# Fitting a minibinder to citrate lyase holo-[acyl-carrier protein] synthase

The starting design is a 65-residue minibinder that rests its first and third helices against citrate lyase holo-[acyl-carrier protein] synthase from a Bacteroidales bacterium. All structures and binding effects here come from computation, not measurement.

The target sequence: MAPTLAEVLAARDNRAARHALLSARSAEDVTLVALTIVTPGPVKRSYRSVAAGNAACIALTAVFAHNILESEIFDLPTGFEADFLISLPAAEVKRKAMEIEERHPLGRLFDIDIISANGTPLSRKDAGLPERRCLLCDSPARLCMRAGRHSRDEIAGYVAGLIDSYLHSSSQTLR

The starting binder: NEYERAARGVLEIALAAQRAGGDPEITLESAVEEARRIAERFGVPPNALKVMIRVIEGTIEEAQR

A model of the two together, with the target as the first chain:
Amino acid sequence: MAPTLAEVLAARDNRAARHALLSARSAEDVTLVALTIVTPGPVKRSYRSVAAGNAACIALTAVFAHNILESEIFDLPTGFEADFLISLPAAEVKRKAMEIEERHPLGRLFDIDIISANGTPLSRKDAGLPERRCLLCDSPARLCMRAGRHSRDEIAGYVAGLIDSYLHSSSQTLR
Amino acid sequence: NEYERAARGVLEIALAAQRAGGDPEITLESAVEEARRIAERFGVPPNALKVMIRVIEGTIEEAQR
Repeated sequence: MAPTLAEVLAARDNRAARHALLSARSAEDVTLVALTIVTPGPVKRSYRSVAAGNAACIALTAVFAHNILESEIFDLPTGFEADFLISLPAAEVKRKAMEIEERHPLGRLFDIDIISANGTPLSRKDAGLPERRCLLCDSPARLCMRAGRHSRDEIAGYVAGLIDSYLHSSSQTLR
Repeated sequence: NEYERAARGVLEIALAAQRAGGDPEITLESAVEEARRIAERFGVPPNALKVMIRVIEGTIEEAQR
């Protein structure tokens, strides 16, 4: 079911409040990471989005292991969120997060943000990293979206198929 | 690396629990206990293990919806 307006506003306010508190603890070698999952369309929470969020959290845990100072997962009607406080410099965290996004089979759905001390995400451009690509084509995501190149149904179908393929592959590996 | 192996093991536990949703032989306690054994074997620190357990809990909860 799609989230209500009250649920949307609460999620935004709660996230801002959490990030304000956690950003106060950021330092040269302590970095706040905010994870969300790309969920096209009005329904933001499903077994698929939860599966993708869980996969992302496991991937982050494998990479950052003993550097995780704090963590919290939020399974919300507005989508999957997770916060991590990581004892590494922001540039190193961003580089490793980008590697997860690029290498993981579901990495295209992972939105792993480095939150600066003022509560705003560190952009890929500010980190000297390439711009995000469109899910369906090799164009920069911003340009593809502005051109209206893909329908909502195409994007949603691609995302659902990507997650379904991942879950099928994982089941066969375990088999 | 060893953390990657531990993370794969936890993912396997979570996926097995998902497939077994409603199976009385798969319990949250047994899945968490197995995750703790994996964590001990591979030296997974407590803060990382907390994430792994939360993933197992979330996966089992979703399978029971």

Along binder helix 3, N47 and K50 hydrogen-bond to the target's backbone, V51 sits against target C57 and F84, T59 hydrogen-bonds to target N54, and E62 forms a salt bridge with target R45. Binder helix 1 runs from target A62 and I58 across to S170 and L174. Each variant is built on, and compared with, the current lead, meaning the best design so far.

## Helix 3 and its partners on helix 1

What does G58I+T59S do in helix 3? Computed binding goes up. Binder G58 only grazes target N54, whereas isoleucine reaches target I73, which binder R54 stops touching. S59 keeps the hydrogen bond to target N54. Elsewhere, binder L11 meets target I58, and binder Q18 bonds to the backbone of target Y47. Added hydrophobic packing is a plausible cause, though neither mutation is tested alone. This variant becomes the current lead.

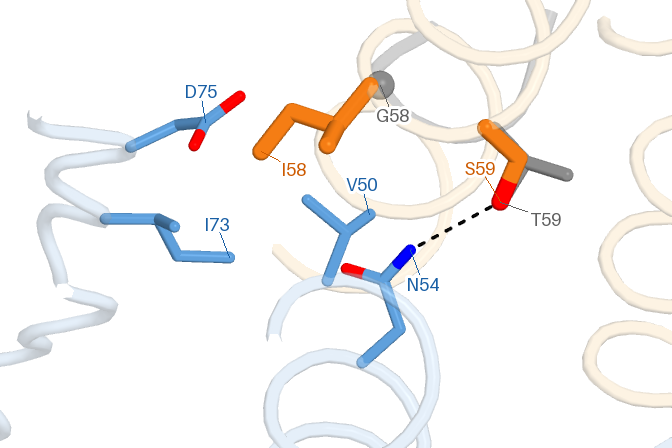
G58I+T59S near target V50, N54, I73 and D75, with old side chains gray, new ones orange and target residues blue. Throughout, dashed lines are the polar contacts of just the one model drawn; the text follows the consensus of the predictions, so the two can differ.

What if Q18N+E62D shortens two polar side chains? The pair is predicted to be harmless, and the lead stays. Binder N18 loses the backbone bond to target Y47. D62 also lets go of Y47 but retains target V50 and the salt bridge to R45, suggesting that a shorter acid can do the job.

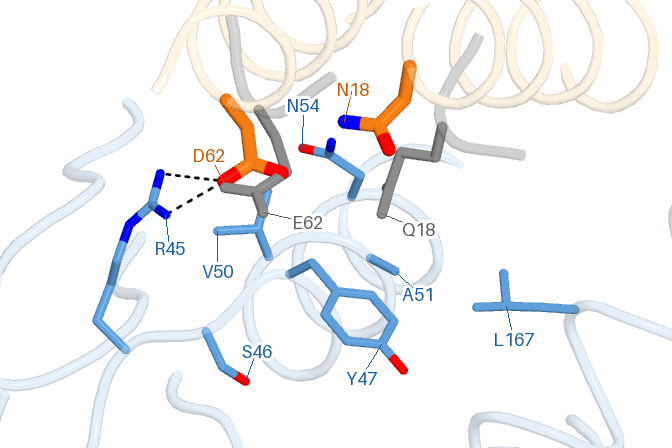
Q18N+E62D beside target R45, Y47 and V50.

How do the aromatic rings of L11W+V51Y fare? Computed binding drops sharply. In the lead, binder L11 touches target I58, and V51 nestles against target C57 and F84. The variant cannot be placed reliably, so its contacts are unknown. Crowding is a reasonable guess, but either ring could be responsible.

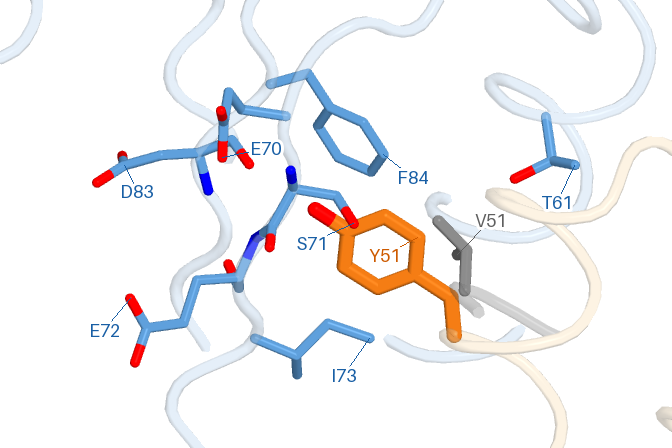
V51Y laid onto the earlier design's pose, among target T61, S71, I73 and F84.

What follows from R19Q+E62K, which removes one charge and reverses another? It is predicted to be harmful. Binder K62 still lies against target Y47 and V50, but the salt bridge is gone, and a positive side chain probably suits target R45 poorly. Binder positions 19 and 50 also lose their bonds to the backbone of target L167 and S71, so the reversal may not be the whole cause.

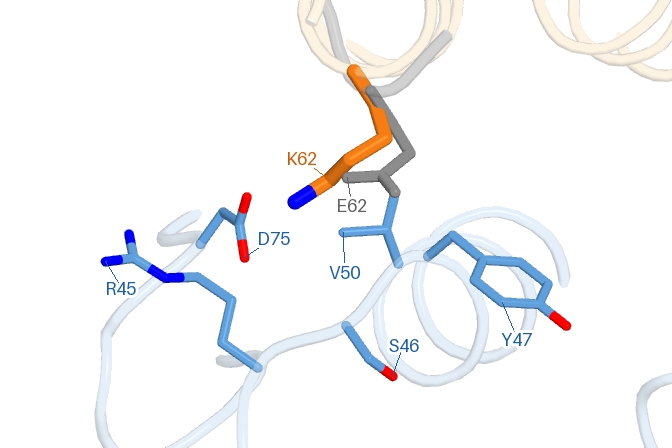
E62K with target R45, Y47, V50 and D75.

And Q18A+E62Y? Computed binding goes down. Binder Y62 spreads over target R45, S46, Y47 and V50, bonding to the Y47 backbone as position 18 releases it. That broader contact may not repay the lost salt bridge, although the alanine could contribute to the decline.

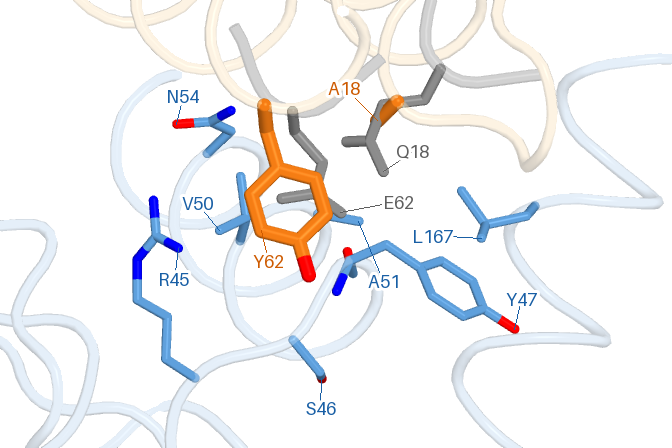
Q18A+E62Y near target R45, S46, Y47 and V50.

What happens when V10L+V51I adds a carbon to each of two valines? The predicted harm is large. Binder L10 loses the valine's faint contact with target I58, while I51 keeps target F84 but trades C57 for I68 and S71. Binder Y3 and A48 leave target A62 and A65, even as contacts form elsewhere. The binder may be seated differently, but the contacts do not identify which mutation is costly.

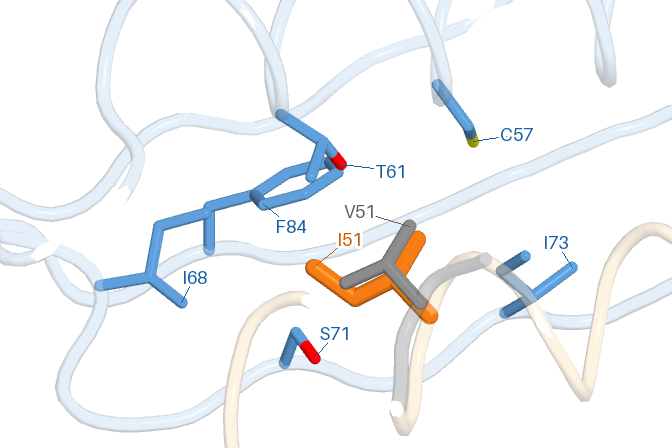
V51I among target C57, I68, S71 and F84.

## The beginnings of helices 1 and 3

Does E4Y+A7V change how helix 1 performs? Yes, computed binding falls. Binder V7 adds target I58 to the alanine's contact with A62, but Y4 finds no lasting partner, and binder M52 parts from target T61. Extra bulk may disturb the fit, though the two effects cannot be separated.

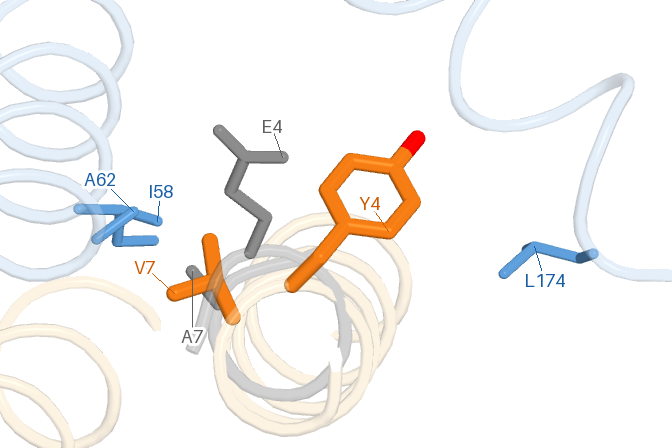
E4Y+A7V with target I58, A62 and L174.

What about trimming an arginine with R8A? Computed binding holds level, so the lead is unchanged. Binder R8 has no stable target contact in this lead, and alanine merely brushes target L174. There seems to be little to lose or gain.

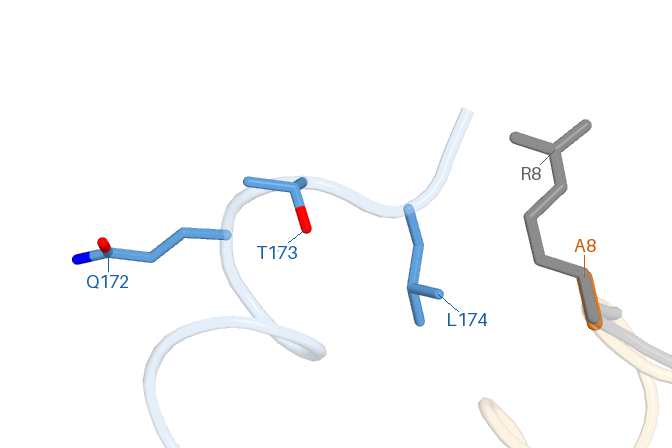
R8A near target Q172, T173 and L174.

Does K50H make a difference on helix 3? It is predicted to be harmless and is not adopted. Binder K50 hydrogen-bonds to the backbone of target S71, while histidine only skims that residue. The bond apparently adds little, perhaps because water can satisfy the same groups.

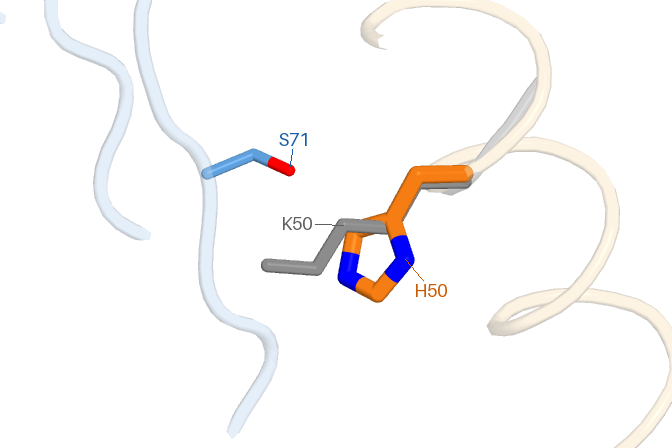
K50H beside target S71.

How does helix 3 take the two rings of V51F+E62W? Computed binding goes down steeply. Binder F51 keeps target C57 and F84 and adds S71 and I73. W62 covers target R45 and hydrogen-bonds to D75, but gives up the salt bridge. Meanwhile, binder A48 and K50 lose their holds on target A65 and S71. Crowding, the missing charge or both may outweigh the added contact.

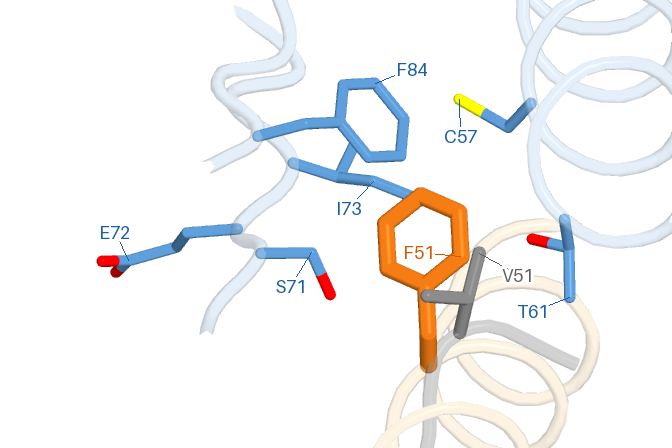
V51F among target C57, S71, I73 and F84.

## The polar side chains of helix 1

What if R8L+R19L swaps two arginines for leucines? Predicted binding is about the same, and the lead stands. Binder position 8 has no steady partner either way. L19 replaces a bond to the backbone of target L167 with glancing contact at L167 and S171, so that bond looks dispensable.

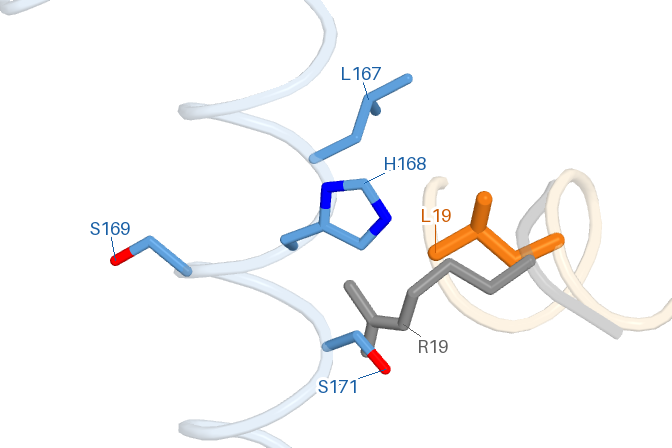
R19L near target L167, H168 and S171.

What does leucine do one position earlier, in Q18L? It is predicted to be helpful, and joins G58I+T59S in the current lead. Binder L18 gives up the backbone bond to target Y47 and makes no lasting target contact itself. Helix 1 rearranges its contacts: Y3 gains target T61 and E4 gains target I58 and A59, while Y3, A7 and L11 leave target A65, A62 and I58, respectively. Leucine may stabilize or reposition the helix, but the contacts do not directly explain the gain.

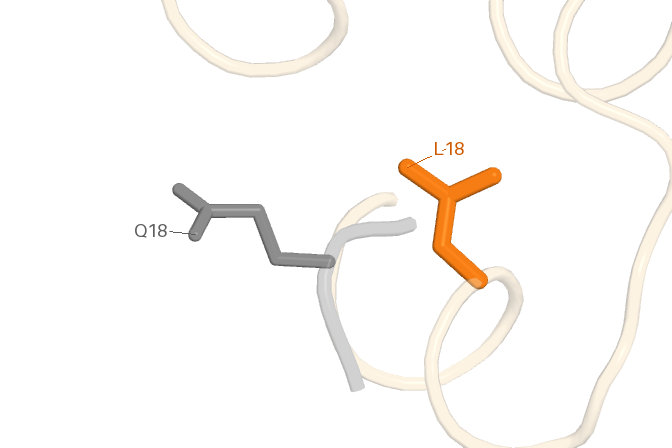
Q18L with the old binder laid onto the new pose and no target residue near enough to draw.

## Along the two contact helices

What happens when K50G removes a side chain altogether? Computed binding hardly moves, and the lead keeps its lysine. In this lead, binder K50 only grazes target S71, so glycine probably has little interaction to forfeit.

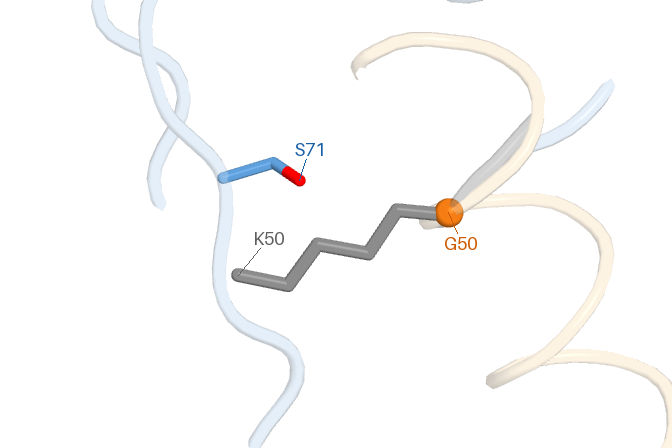
K50G next to target S71.

How does a hydroxyl fit in with V55T? The swap is predicted to be harmless but is not carried forward. Binder T55 loses target I58, stays against N54 and bonds to it through its own backbone. Binder L11 picks up target I58, and binder I58 meets target V50. Threonine's resemblance to valine in shape may explain the even trade.

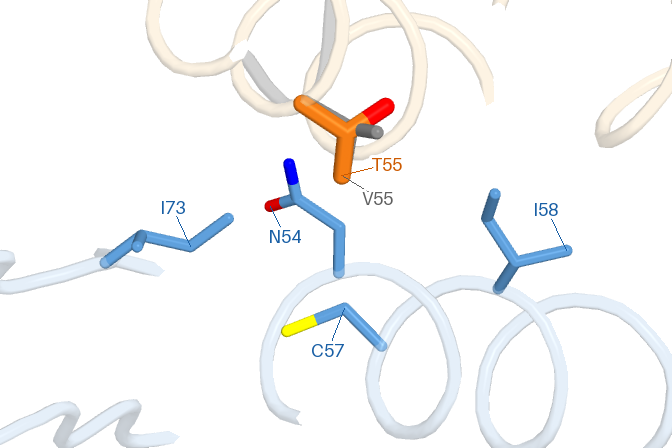
V55T with target N54, C57, I58 and I73.

What comes of replacing an acid with a ring in E12F? There is no clear change in computed binding, and the lead remains. Binder E12 lies against target S170 and L174, whereas phenylalanine touches S171. Binder N1 and E4 gain target A62 as Y3 loses target T61, changes that appear to cancel out.

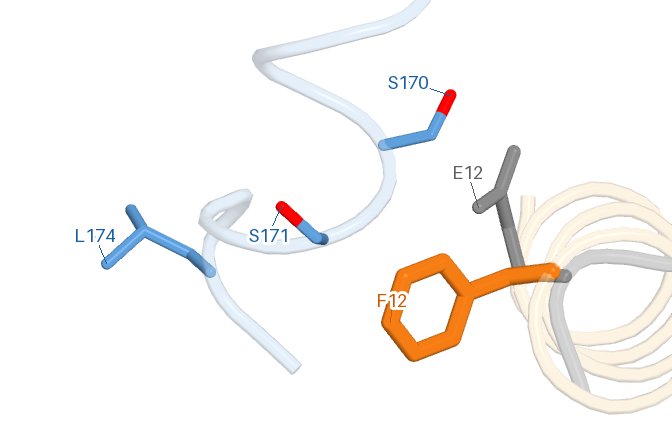
E12F beside target S170, S171 and L174.

What does E4Y+V51W do, with a ring on each helix? It is predicted to be very harmful. In the lead, binder E4 rests on target I58 and A59, and V51 on target C57 and F84. No dependable pose emerges for the variant. Tryptophan may be too large at 51, consistent with the other rings there, but E4Y also appears in an earlier losing pair.

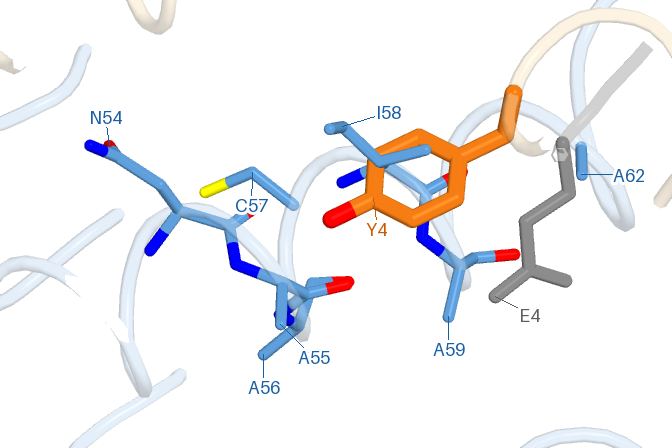
E4Y laid onto the earlier design's pose, near target I58, A59 and A62.

How does isoleucine fare with a different partner, in V51I+S59A? Computed binding stays about level, and the lead is kept. Binder I51 again touches target I68, S71 and F84 instead of C57 and F84. Binder A59 loses the hydrogen bond to target N54, but the backbone of binder V55 forms one, possibly compensating. Isoleucine can therefore be tolerated at 51, and the large loss with V10L+V51I may reflect V10L or the different surrounding sequence.

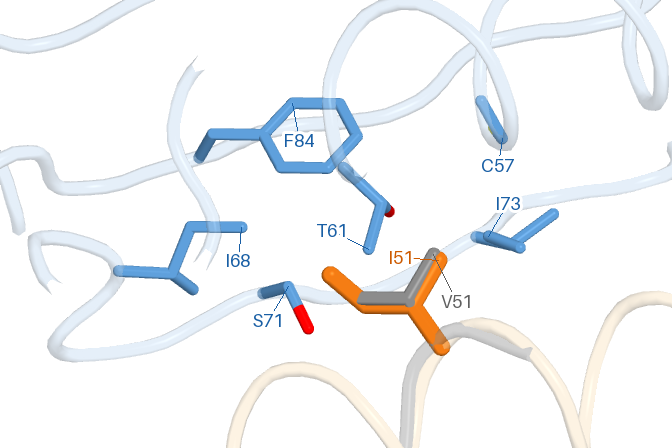
V51I surrounded by target C57, I68, S71 and F84.

## The interface as a whole

The best design carries Q18L+G58I+T59S and is predicted to bind far better than the start, with a confidently modelled interface.

Its sequence: NEYERAARGVLEIALAALRAGGDPEITLESAVEEARRIAERFGVPPNALKVMIRVIEISIEEAQR

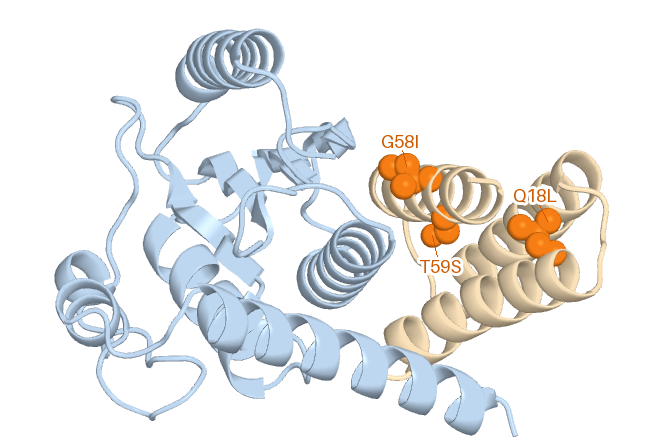
The whole final complex, with the target pale blue, the binder pale orange and side chains that differ from the start as orange spheres.

The predictions favor a binder anchored along helix 3. Binder N47 bonds to the backbone of target I68 and L69, although no variant tests it. Position 51 suits a compact, branched hydrophobic residue beside target F84, and 55 accepts valine or threonine against target N54. Isoleucine at 58, reaching target I73, is favored together with serine at 59. Position 62 appears to want an acid, glutamate or aspartate, facing target R45.

On helix 1, binder Y3, E4 and A7 cover the target helix from I58 to A62, and leucine is favored at 18 despite having no steady target contact. Binder positions 8, 12, 19 and 50 tolerate the substitutions tried, though R8 bonds to target Y166 and S170 in the final design and is not retested there.

The predictions argue against aromatic rings at 51, losing the negative charge at 62, and extra bulk at 4, 7 or 10. Each warning rests on paired mutations, but together they suggest that this target rewards a close fit and a matched charge more than larger side chains.